Biochemist: Two sequences set the scene, the target's and the starting binder's.
Target, a glyoxalase (perhaps one domain of it): MTDVSLITYTVTDLAAAKRFFGELIGAEPYADMPGYVGYRSGEIEIGLVPNAAKSEPDALPYWTVRDIAASVHALVDAGGTIVQEIRDVGYGLLVASVQDPNGAIVGLRQPPG
Starting binder, a nanobody: QVQLQESGGGLVQPGGSLRLSCAASGLTFGIYLESWYRQAPGKERELVATTLNIPSGIQYADSVKGRFTISRDNAKNTVSLQMNSLKPEDTAVYYCNLAVFPDGSQTEYWGQGTQVTVSS

Predicted structure:
């Protein structure tokens, strides 16, 4: 079973984003650091990311998967285009991103293990 | 248990360079933020540079932009700070920090610090 577990928002004005998402979510952030502000909304984490690389999408839902290679392969077979190849982003956490045929991008992450 | 070990501090002349490294041992998951902080005598600890793993994001203090570069070796789980064009005002104890967010809560780990001294 795969689930959306994280949605990241790249932001240029972090203070304004904190006011907006704080109002929307109705909760205080669980993390409030210069490089990352995180909220929990139900079972999903909402991450506000200042200073993201310019190539990063404005919003990116990450789906947690058990086998990222199989998932990417299946999504490509379903008409997807790889945006970022599978890569280790440290500590064995694997990530990738795939664009659907209509242009929406999804992130995938596989925890180590 | 996550443990952090800094290395690479020392004494350099103004204009010189140093490379700090921070090796992490232990297991962590998800989003994490790795940072270098510094604290000069009589001053508060200040953020120098930080890097986020997903999405990739890097931030520098204004005082070090263009001179310092944070980078990560994902195979070795080592974060480094290349410090070029060093000035006496960069003199401080430099600390490695790892922030992790398991289950949507914040946990931070700190190294013990490494001294950087810039003086002629």
């Amino acid at each position: 079973m795969t689930d959306v577990s994280l949605i990241t928002y790249t932001v240029t004005d972090l203070a304004a984003a904190k006011r907006f998402f704080g109002e929307l979510i109705g909760a205080e952030p669980y993390a409030d650091m210069p490089g990352y502000v995180g909220y929990r909304s139900g079972e999903i984490e909402i991450g506000l990311v200042p200073n993201a690389a310019k190539s990063e999408p404005d919003a990116l839902p990450y789906w947690t998967v058990r086998d990222i290679a199989a998932s990417v392969h299946a999504l490509v077979d379903a008409g997807g285009t790889i945006v970022q190849e599978i890569r280790d982003v440290g500590y064995g956490l694997l990530v990738a991103s795939v664009q659907d045929p209509n242009g929406a991008i999804v992130g995938l992450r596989q925890p180590p293990g | 248990q996550v443990q952090l070990q800094e290395s690479g501090g020392g004494l350099v002349q103004p204009g010189g360079s140093l490379r700090l490294s921070c090796a992490a041992s232990g297991l962590t998951f998800g989003i994490y933020l790795e940072s270098w902080y510094r604290q000069a005598p009589g001053k508060e600890r200040e953020l120098v540079a930080t890097t986020l793993n997903i999405p990739s994001g890097i931030q520098y203090a204004d005082s070090v932009k263009g001179r310092f570069t944070i980078s990560r070796d994902n195979a070795k789980n080592t974060v480094s700070l290349q410090m070029n064009s060093l000035k006496p005002e960069d003199t401080a104890v430099y600390y490695c920090n790892l922030a992790v967010f398991p289950d949507g809560s914040q946990t931070e780990y700190w190294g013990q610090g490494t001294q950087v001294t810039v003086s002629s």
Where does the binder sit?

Structural biologist: On a largely greasy face of the target. Strand residues such as Leu6, Tyr30, Met33, Tyr36, Val49, Val89 and Leu93 form its middle, with loop residues Pro34, Asn51, Glu56, Tyr91 and Pro112 around them. All three CDRs take part. Binder Phe101, in CDR3, lies against the target's Tyr30, Ala31, Met33 and Tyr36, while framework Asn74 hydrogen-bonds to the backbone of the target's Asp88. Both chains are numbered sequentially, so these are not standard antibody numbers. Everything here, structures and changes in binding alike, is computed by a model judging predicted interfaces; nothing is measured.

Biochemist: The first trial joins L33Y in CDR1, N53F in CDR2 and D103E in CDR3. What is this set predicted to do to the strength of the complex?

Structural biologist: It is predicted to weaken it, so the parent stays as it was. Leu33 touches the target's Met33, Gly35 and Tyr36. Tyr33 keeps all three and adds a hydrogen bond to the backbone of Gly35. Phe53 gains Leu6 and Tyr36, where Asn53 has only light contact with Val89 and Leu93. Glu103 loses Asp103's slight touch on Arg40. The binder also shifts on the target, so the added bulk may fit only by disturbing its neighbors. The trial cannot say which edit costs most.

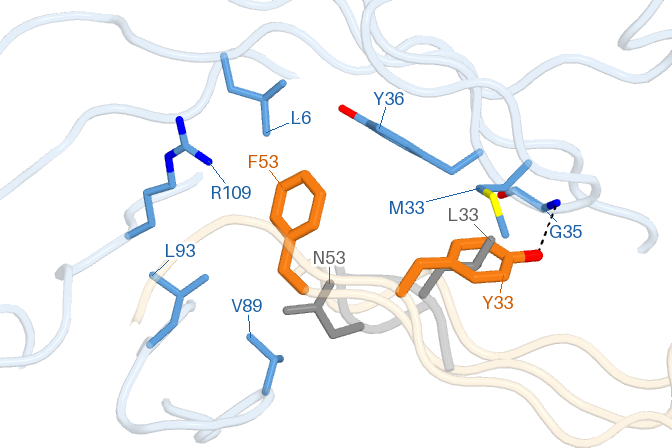
L33Y and N53F in close-up, with the old side chains gray, the new ones orange and target residues including Met33, Gly35, Tyr36 and Val89 blue. Only one of the repeated predictions is pictured each time, with dashes for its possible hydrogen bonds; the text follows the consensus of the predictions, so the two can differ.

Biochemist: Next is L33F alone, at the same CDR1 position. Would this variant be expected to bind the target less well than the parent?

Structural biologist: Yes, less well, by the prediction, and Leu33 stays. Phe33 still meets the target's Met33 and Tyr36 but gives up Gly35. Nearby, binder Leu52 loses Val49, Pro55 loses Glu56 and Phe101 loses Tyr36. Being the only edit, it carries the result: a flat aromatic ring seems to suit this spot less than the compact leucine.

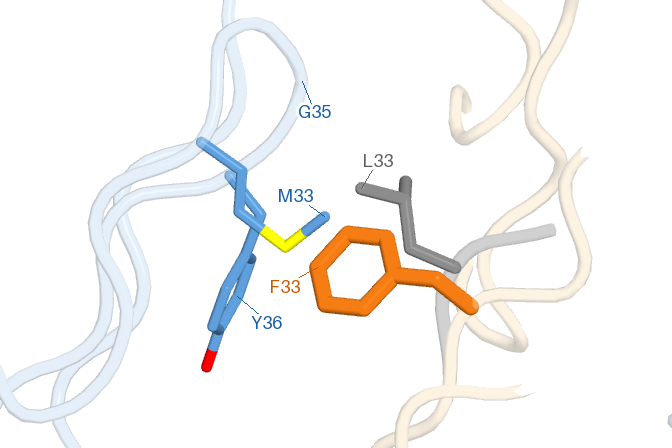
L33F in close-up, with the target's Met33, Gly35 and Tyr36.

Biochemist: The third trial pairs F29Y in CDR1 with P55L in CDR2. Is the pair predicted to strengthen how the binder holds onto the target?

Structural biologist: Yes, binding is predicted to get stronger, and both edits join the parent. Phe29 rests on the target's Pro112 alone; Tyr29 reaches Tyr91, Leu93, Pro111 and Pro112. Leu55 touches the same Thr8, Val49 and Glu56 as Pro55 did. Around them, binder Tyr32 loses its hydrogen bond to the backbone of the target's Val89, and Asn53 gains one there. The wider contact of Tyr29 is a likely contributor, since an aromatic ring suits greasy neighbors, but the two edits are not separated.

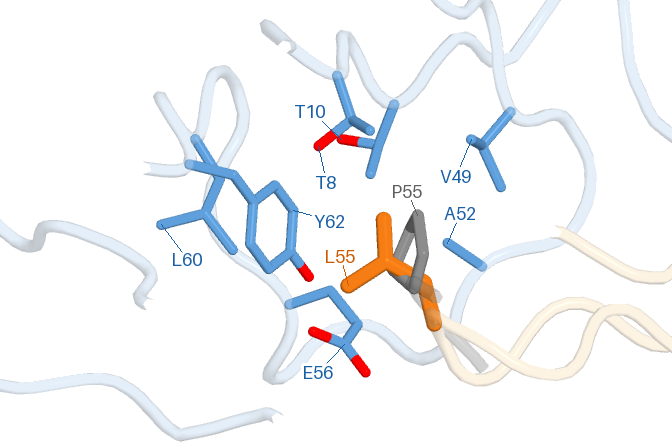
P55L in close-up, with target residues including Thr8, Val49, Glu56 and Tyr62.

Biochemist: Now I31L in CDR1 comes with G57Y and Q59Y, both in CDR2. What are these edits predicted to do to the strength of the complex?

Structural biologist: They are predicted to weaken it, and none is kept. Ile31 touches the target's Leu6 and Tyr36, whereas Leu31 keeps only Tyr36. Tyr57 gains firm contact with Gly35, Val49, Pro50 and Asn51, where Gly57 has only light ones. Gln59 rests on the target's Asn51, and Tyr59 finds no lasting partner. Binder Asn53 also loses its hydrogen bond to the Val89 backbone. The new contacts of Tyr57 evidently don't make up for the rest, though the blame can't be divided.

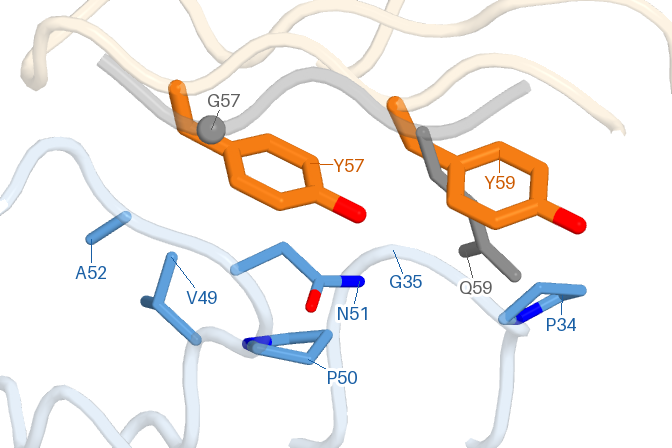
G57Y and Q59Y in close-up, with target residues including Pro34, Val49, Pro50 and Asn51.

Biochemist: Q59Y returns, this time with Q106Y in CDR3. Would this variant be predicted to bind less well than the parent?

Structural biologist: Yes, less well, and both glutamines stay. Tyr59 again loses the target's Asn51. Tyr106 still lies on Ala31 and Met33 but drops the hydrogen bond that Gln106 makes to the backbone of the target's Asp32. Several CDR2 contacts go too, including the backbone pairing between binder Ser56 and the target's Ala53. Lost polar contacts are a plausible reason, shared between two edits.

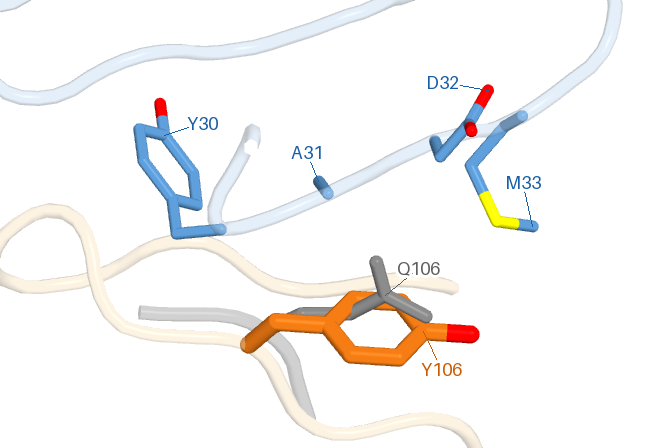
Q106Y in close-up, with the target's Tyr30, Ala31, Asp32 and Met33.

Biochemist: The next trial combines T28Y in CDR1 with F101W and G104K in CDR3. Is it predicted to strengthen how the binder holds on?

Structural biologist: No, binding is predicted to get much weaker, and the parent is unchanged. The model no longer places this variant reliably, so its new contacts can't be read. In the parent, Thr28 grazes the target's Tyr91, Phe101 lies against Tyr30, Ala31, Met33 and Tyr36, and Gly104 lightly meets Tyr30 and Arg40. Tryptophan may be too large for the place Phe101 fills, and Lys104 would bring positive charge near Arg40, but these are only suspicions.

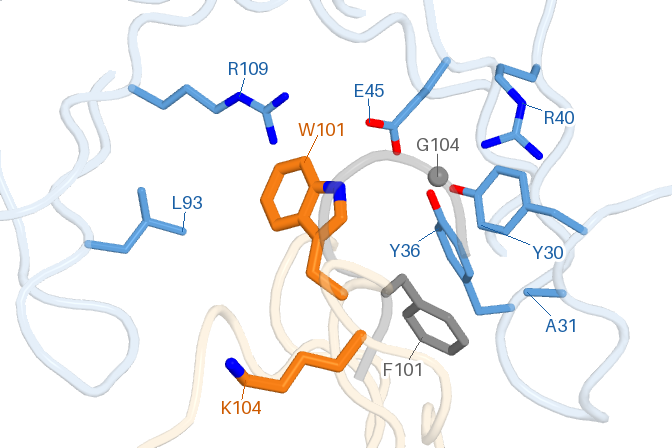
F101W and G104K in close-up, laid onto the earlier design's pose, with target residues including Tyr30, Tyr36, Arg40 and Glu45.

Biochemist: Y32K in CDR1 is tried with E108Y in CDR3. What is the pair predicted to do to the strength of the complex?

Structural biologist: It is predicted to weaken it, and neither edit is kept. Tyr32 lies on the target's Tyr91; Lys32 only grazes Tyr91 and Gly90. Residue 108 touches Met33 either way. Elsewhere, binder Tyr29 loses Leu93 and Pro111, and Phe101 loses Met33. Swapping an aromatic ring for a charged chain could loosen this edge, but the pair hides each edit's share.

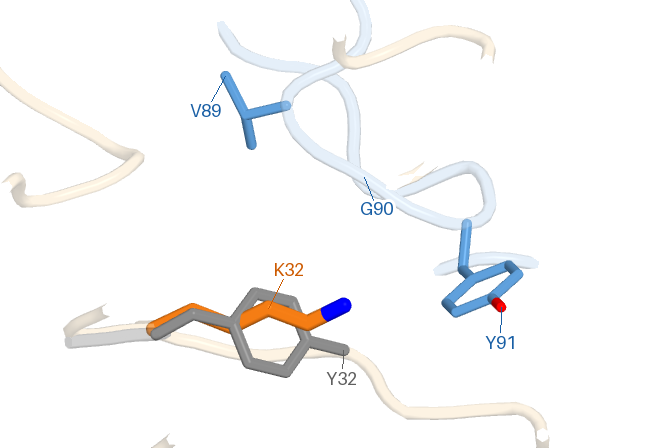
Y32K in close-up, with the target's Val89, Gly90 and Tyr91.

Biochemist: P102L, in CDR3, is made alone. Would it be predicted to bind the target less well than the parent?

Structural biologist: No, it is predicted to bind better, and Leu102 joins the parent. The contacts don't explain why. Neither Pro102 nor Leu102 has a lasting partner on the target, and the new model even loses two neighboring contacts: Gln106's hydrogen bond to the Asp32 backbone and Glu108's touch on Met33. An effect on the loop itself is possible, but nothing here shows it.

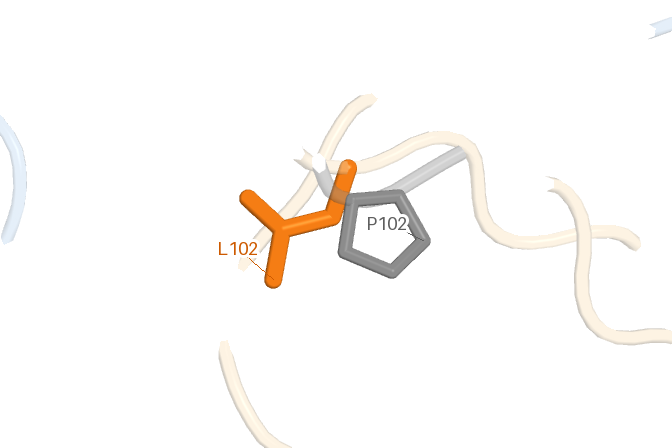
P102L in close-up, with no target residue near enough to be drawn.

Biochemist: S105K also sits in CDR3. Is it predicted to strengthen how the binder holds onto the target?

Structural biologist: No, binding is predicted to stay roughly where it was, so Ser105 remains. Serine and lysine both merely graze the target's Tyr30. Binder Ser56 gains a hydrogen bond to Glu56, with no clear benefit. Position 105 looks like a margin of the interface, where a long charged chain finds little to do.

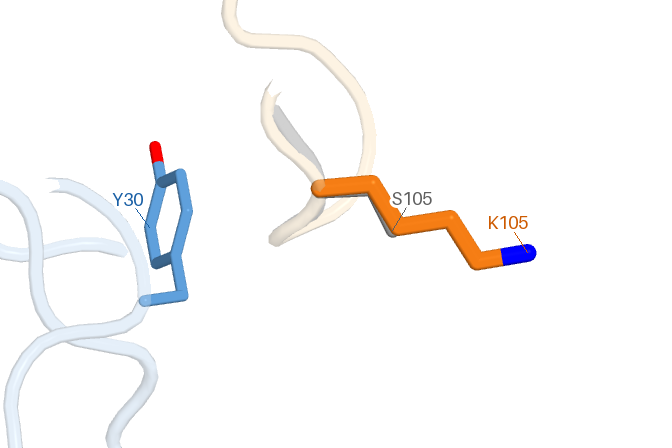
S105K in close-up, with the target's Tyr30.

Biochemist: Two neighbors in CDR2 change together, L55R and S56N. What is predicted for the strength of the complex?

Structural biologist: Nothing notable, and the parent stays as it was. Leu55 touches the target's Thr8, Val49 and Glu56. Arg55 keeps Thr8 and Val49, adds Leu60 and Tyr62, hydrogen-bonds to Thr8 and forms a salt bridge with Asp58, though it also sits near the like-charged Lys54. Ser56 pairs backbone to backbone with Ala53 and also bonds through its backbone to Glu56; Asn56 has just one backbone hydrogen bond, to Asn51. Gains at one position may offset losses at the other.

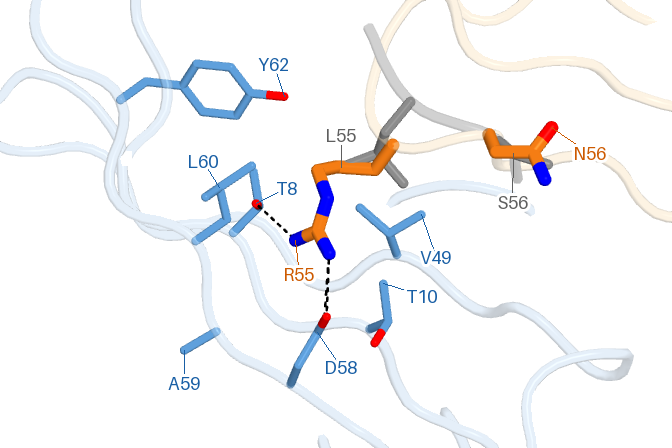
L55R and S56N in close-up, with target residues including Thr8, Val49, Asp58 and Tyr62.

Biochemist: G57T is a single edit in CDR2. Would the variant be expected to bind less well than the parent?

Structural biologist: No, about as well, by the prediction, and Gly57 is kept. Glycine has light contact with the target's Val49, Pro50, Asn51 and Ala52; Thr57 settles more firmly on Asn51 and Ala52. This small polar side chain seems to be accommodated without adding much.

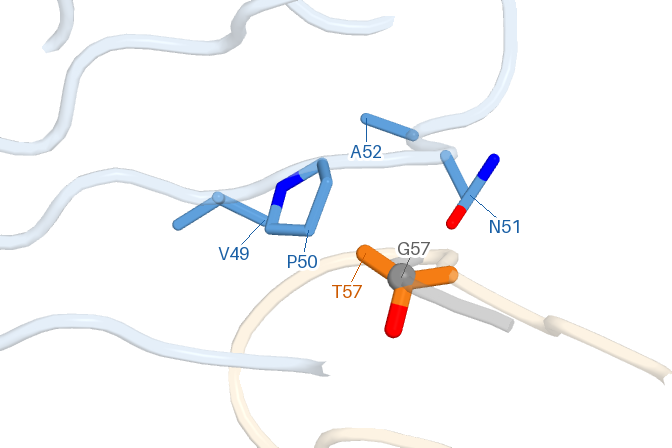
G57T in close-up, with the target's Val49, Pro50, Asn51 and Ala52.

Biochemist: Y29V in CDR1 is joined by L52E in CDR2. Is this pair predicted to strengthen the hold on the target?

Structural biologist: No, binding is predicted to get much weaker, and both edits are dropped. The variant has no reliable placement, so only the parent's contacts can be discussed. There, Tyr29 covers the target's Leu93, Pro111 and Pro112, and Leu52 lies on Tyr36 and Val49. Valine offers less surface than tyrosine, and Glu52 would put a charge against greasy neighbors. Either could hurt; the trial doesn't separate them.

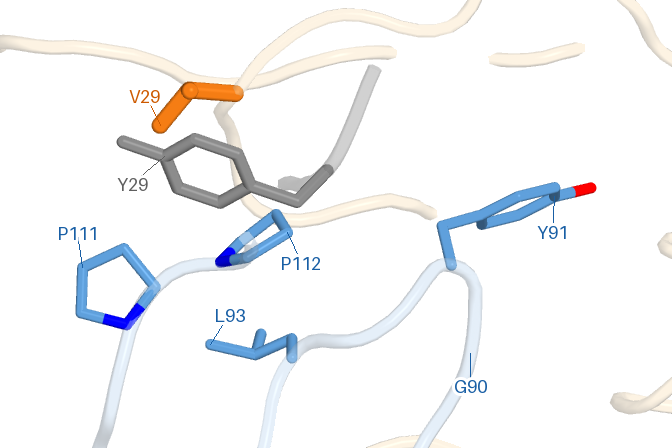
Y29V in close-up, with the target's Gly90, Tyr91, Leu93, Pro111 and Pro112.

Biochemist: L55P, which restores the starting residue in CDR2, is paired with F101V in CDR3. What is that predicted to do to the strength of the complex?

Structural biologist: It is predicted to weaken it, so Leu55 and Phe101 stay. Pro55 touches the same Thr8, Val49 and Glu56 as Leu55, but binder Ile54 loses its backbone hydrogen bonds to the target's Tyr62 and Arg87. Val101 keeps Tyr30 and Tyr36 and gives up Ala31 and Met33. New contacts to Tyr91 and Met33 from other binder residues don't rescue it. Valine's smaller surface is one likely cost, with the proline's share unresolved.

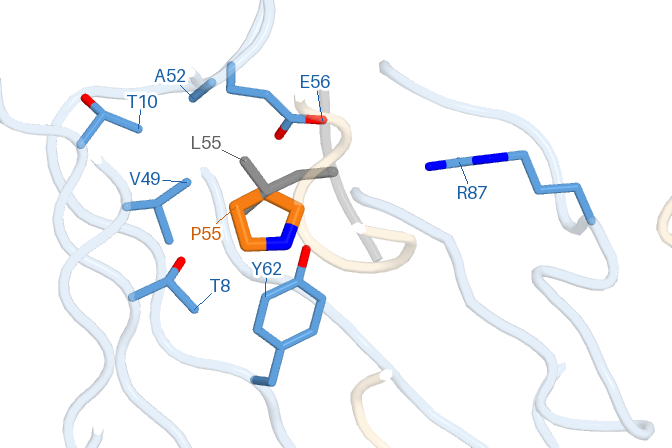
L55P in close-up, with target residues including Thr8, Val49, Glu56, Tyr62 and Arg87.

Biochemist: Q59L, in CDR2, is made alone. Would it be predicted to bind less well than the parent?

Structural biologist: No, about as well, and Gln59 remains. Glutamine rests on the target's Asn51; Leu59 does too, and adds Pro34. The extra greasy contact brings no clear gain, perhaps because a polar partner like Asn51 offers leucine little.

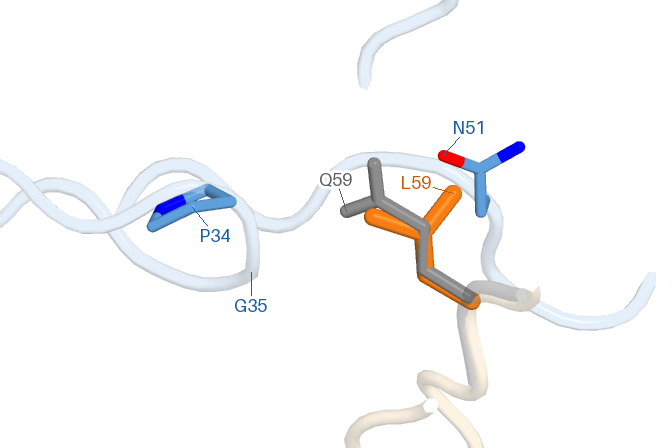
Q59L in close-up, with the target's Pro34, Gly35 and Asn51.

Biochemist: I54Y in CDR2 comes with D103H in CDR3. Is the pair predicted to strengthen how the binder holds on?

Structural biologist: No, binding is predicted to get weaker, and neither edit is kept. Ile54's backbone bonds to the target's Tyr62 and Arg87. Tyr54 keeps only the Arg87 one, yet its side chain gains Leu6, Tyr62, Val89, Leu93 and Val95, plus a hydrogen bond to Arg109. Meanwhile binder Ser56 loses its ties to Ala53 and Glu56, and His103 loses Asp103's light touch on Arg40. The bulky tyrosine may win its contacts at its neighbors' expense, but the histidine may matter too.

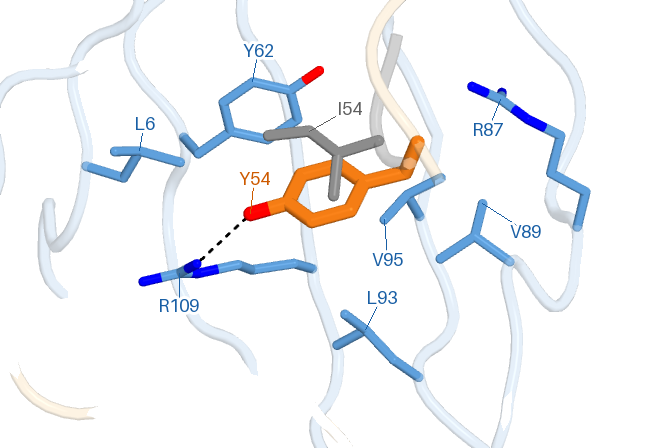
I54Y in close-up, with target residues including Leu6, Tyr62, Arg87, Val89 and Arg109.

Biochemist: Three edits come together, one per CDR: Y32N, S56D and Q106A. What are they predicted to do to the strength of the complex?

Structural biologist: They are predicted to strengthen it, and all three join the parent. Tyr32 lies on the target's Tyr91, while Asn32 only brushes it. Asp56 keeps Ser56's backbone bonds to Ala53 and Glu56 and adds side-chain contact with Ala53. Gln106 touches Ala31 and Met33; Ala106 touches Tyr30 and Ala31. The contacts don't single out a cause: one acid beside another, Glu56, would not look helpful on charge alone. What can be said is that trimming positions 32 and 106 is tolerated in this combination.

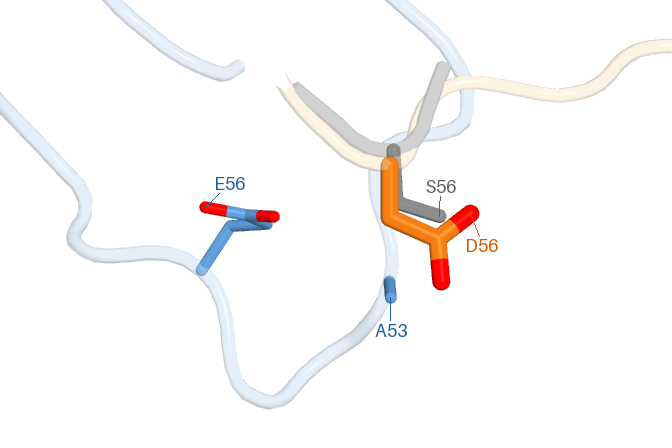
S56D in close-up, with the target's Ala53 and Glu56.

Biochemist: L55P appears again in CDR2, now with S105R in CDR3. Would this variant be expected to bind less well than the parent?

Structural biologist: Yes, less well, by the prediction, and the parent stands. Pro55 again keeps Thr8, Val49 and Glu56, and Ile54 again loses its backbone hydrogen bonds to the target's Tyr62 and Arg87. Arg105, like Ser105, only grazes Tyr30. The repeated loss beside Pro55 makes the proline a suspect, without clearing the arginine.

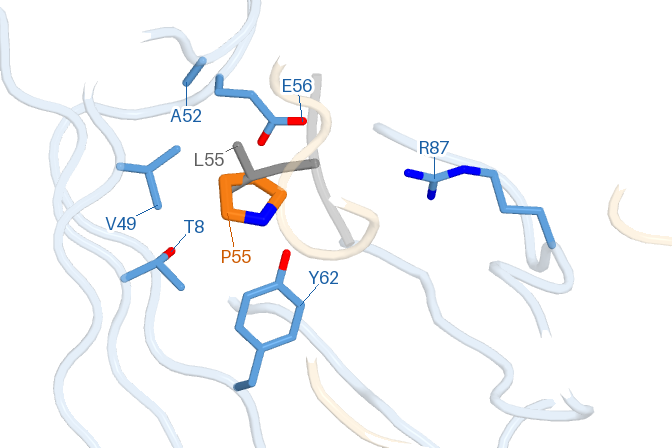
L55P in close-up, with target residues including Thr8, Val49, Glu56, Tyr62 and Arg87.

Biochemist: Y29Q in CDR1 is combined with D56I in CDR2. Is the pair predicted to strengthen the hold on the target?

Structural biologist: No, binding is predicted to get much weaker, and neither edit is carried forward. Tyr29 covers the target's Leu93, Pro111 and Pro112; Gln29 keeps only Pro112. Asp56's backbone bonds to Ala53 and Glu56 vanish, and Ile56 just brushes Asn51. Binder Asn53 also loses its hydrogen bond to the Val89 backbone. Glutamine lacks tyrosine's aromatic surface, a likely part of the cost, but the damage in CDR2 may count as much.

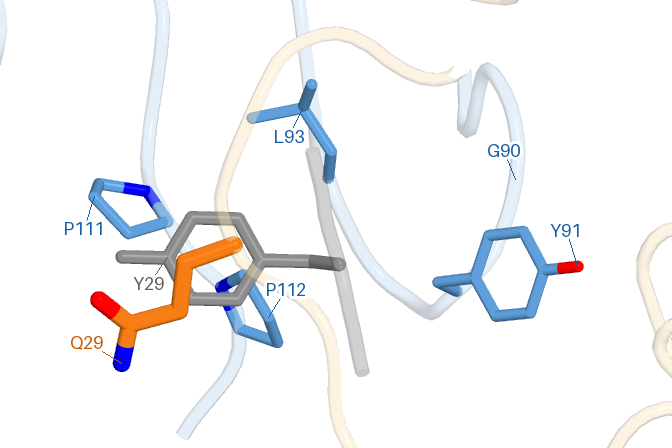
Y29Q in close-up, with the target's Gly90, Tyr91, Leu93, Pro111 and Pro112.

Biochemist: Which design finishes as the best?

Structural biologist: The parent from the Y32N, S56D and Q106A trial. It carries those edits plus F29Y, P55L and P102L, and is predicted to bind far better than the starting binder.
Final binder: QVQLQESGGGLVQPGGSLRLSCAASGLTYGINLESWYRQAPGKERELVATTLNILDGIQYADSVKGRFTISRDNAKNTVSLQMNSLKPEDTAVYYCNLAVFLDGSATEYWGQGTQVTVSS

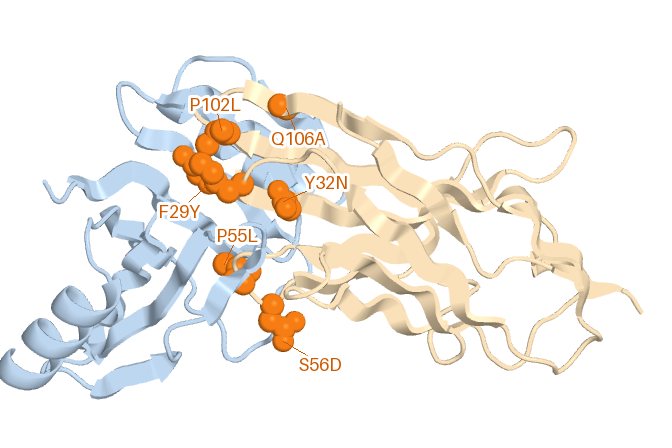
The whole final complex, with the target pale blue, the binder pale orange and the side chains that differ from the start as orange spheres.

Biochemist: So what does this target want from a binder?

Structural biologist: The predictions favor greasy side chains of fitting size over its central strands. At position 33, leucine is preferred to phenylalanine, the clearest single-edit lesson, and tyrosine also fared worse in company. Phe101 serves Tyr30, Ala31, Met33 and Tyr36; the trials with tryptophan or valine there both lost ground, though always alongside other edits. Leu52 belongs against Tyr36 and Val49, where a charge looks risky.

At position 29, the predictions favor a tyrosine over Leu93 and the Pro111–Pro112 loop. Valine and glutamine each appeared in much weaker variants, again with partners.

Biochemist: And CDR2?

Structural biologist: It seems to work largely through its backbone. Ile54 bonds to Tyr62 and Arg87, and residue 56 to Ala53 and Glu56, so edits that disturb those ties deserve suspicion. Asp56 is compatible with them. Leucine looks preferable to proline at 55, while arginine there came out level in its one trial, beside S56N. Asn53 is worth keeping for its hydrogen bond to the Val89 backbone, as is framework Asn74 for its bond to Asp88.

At 59, glutamine or leucine will do, but tyrosine is best avoided: it lost its footing on Asn51 both times. Threonine at 57 is neutral.

In CDR3, a small alanine at 106 is acceptable, and Leu102 helps for reasons the contacts don't reveal. Position 105 offers little to gain. Overall, the predictions favor matching the greasy center closely, protecting the backbone bonds at its edge, and distrusting bulk that adds contacts by pushing its neighbors aside.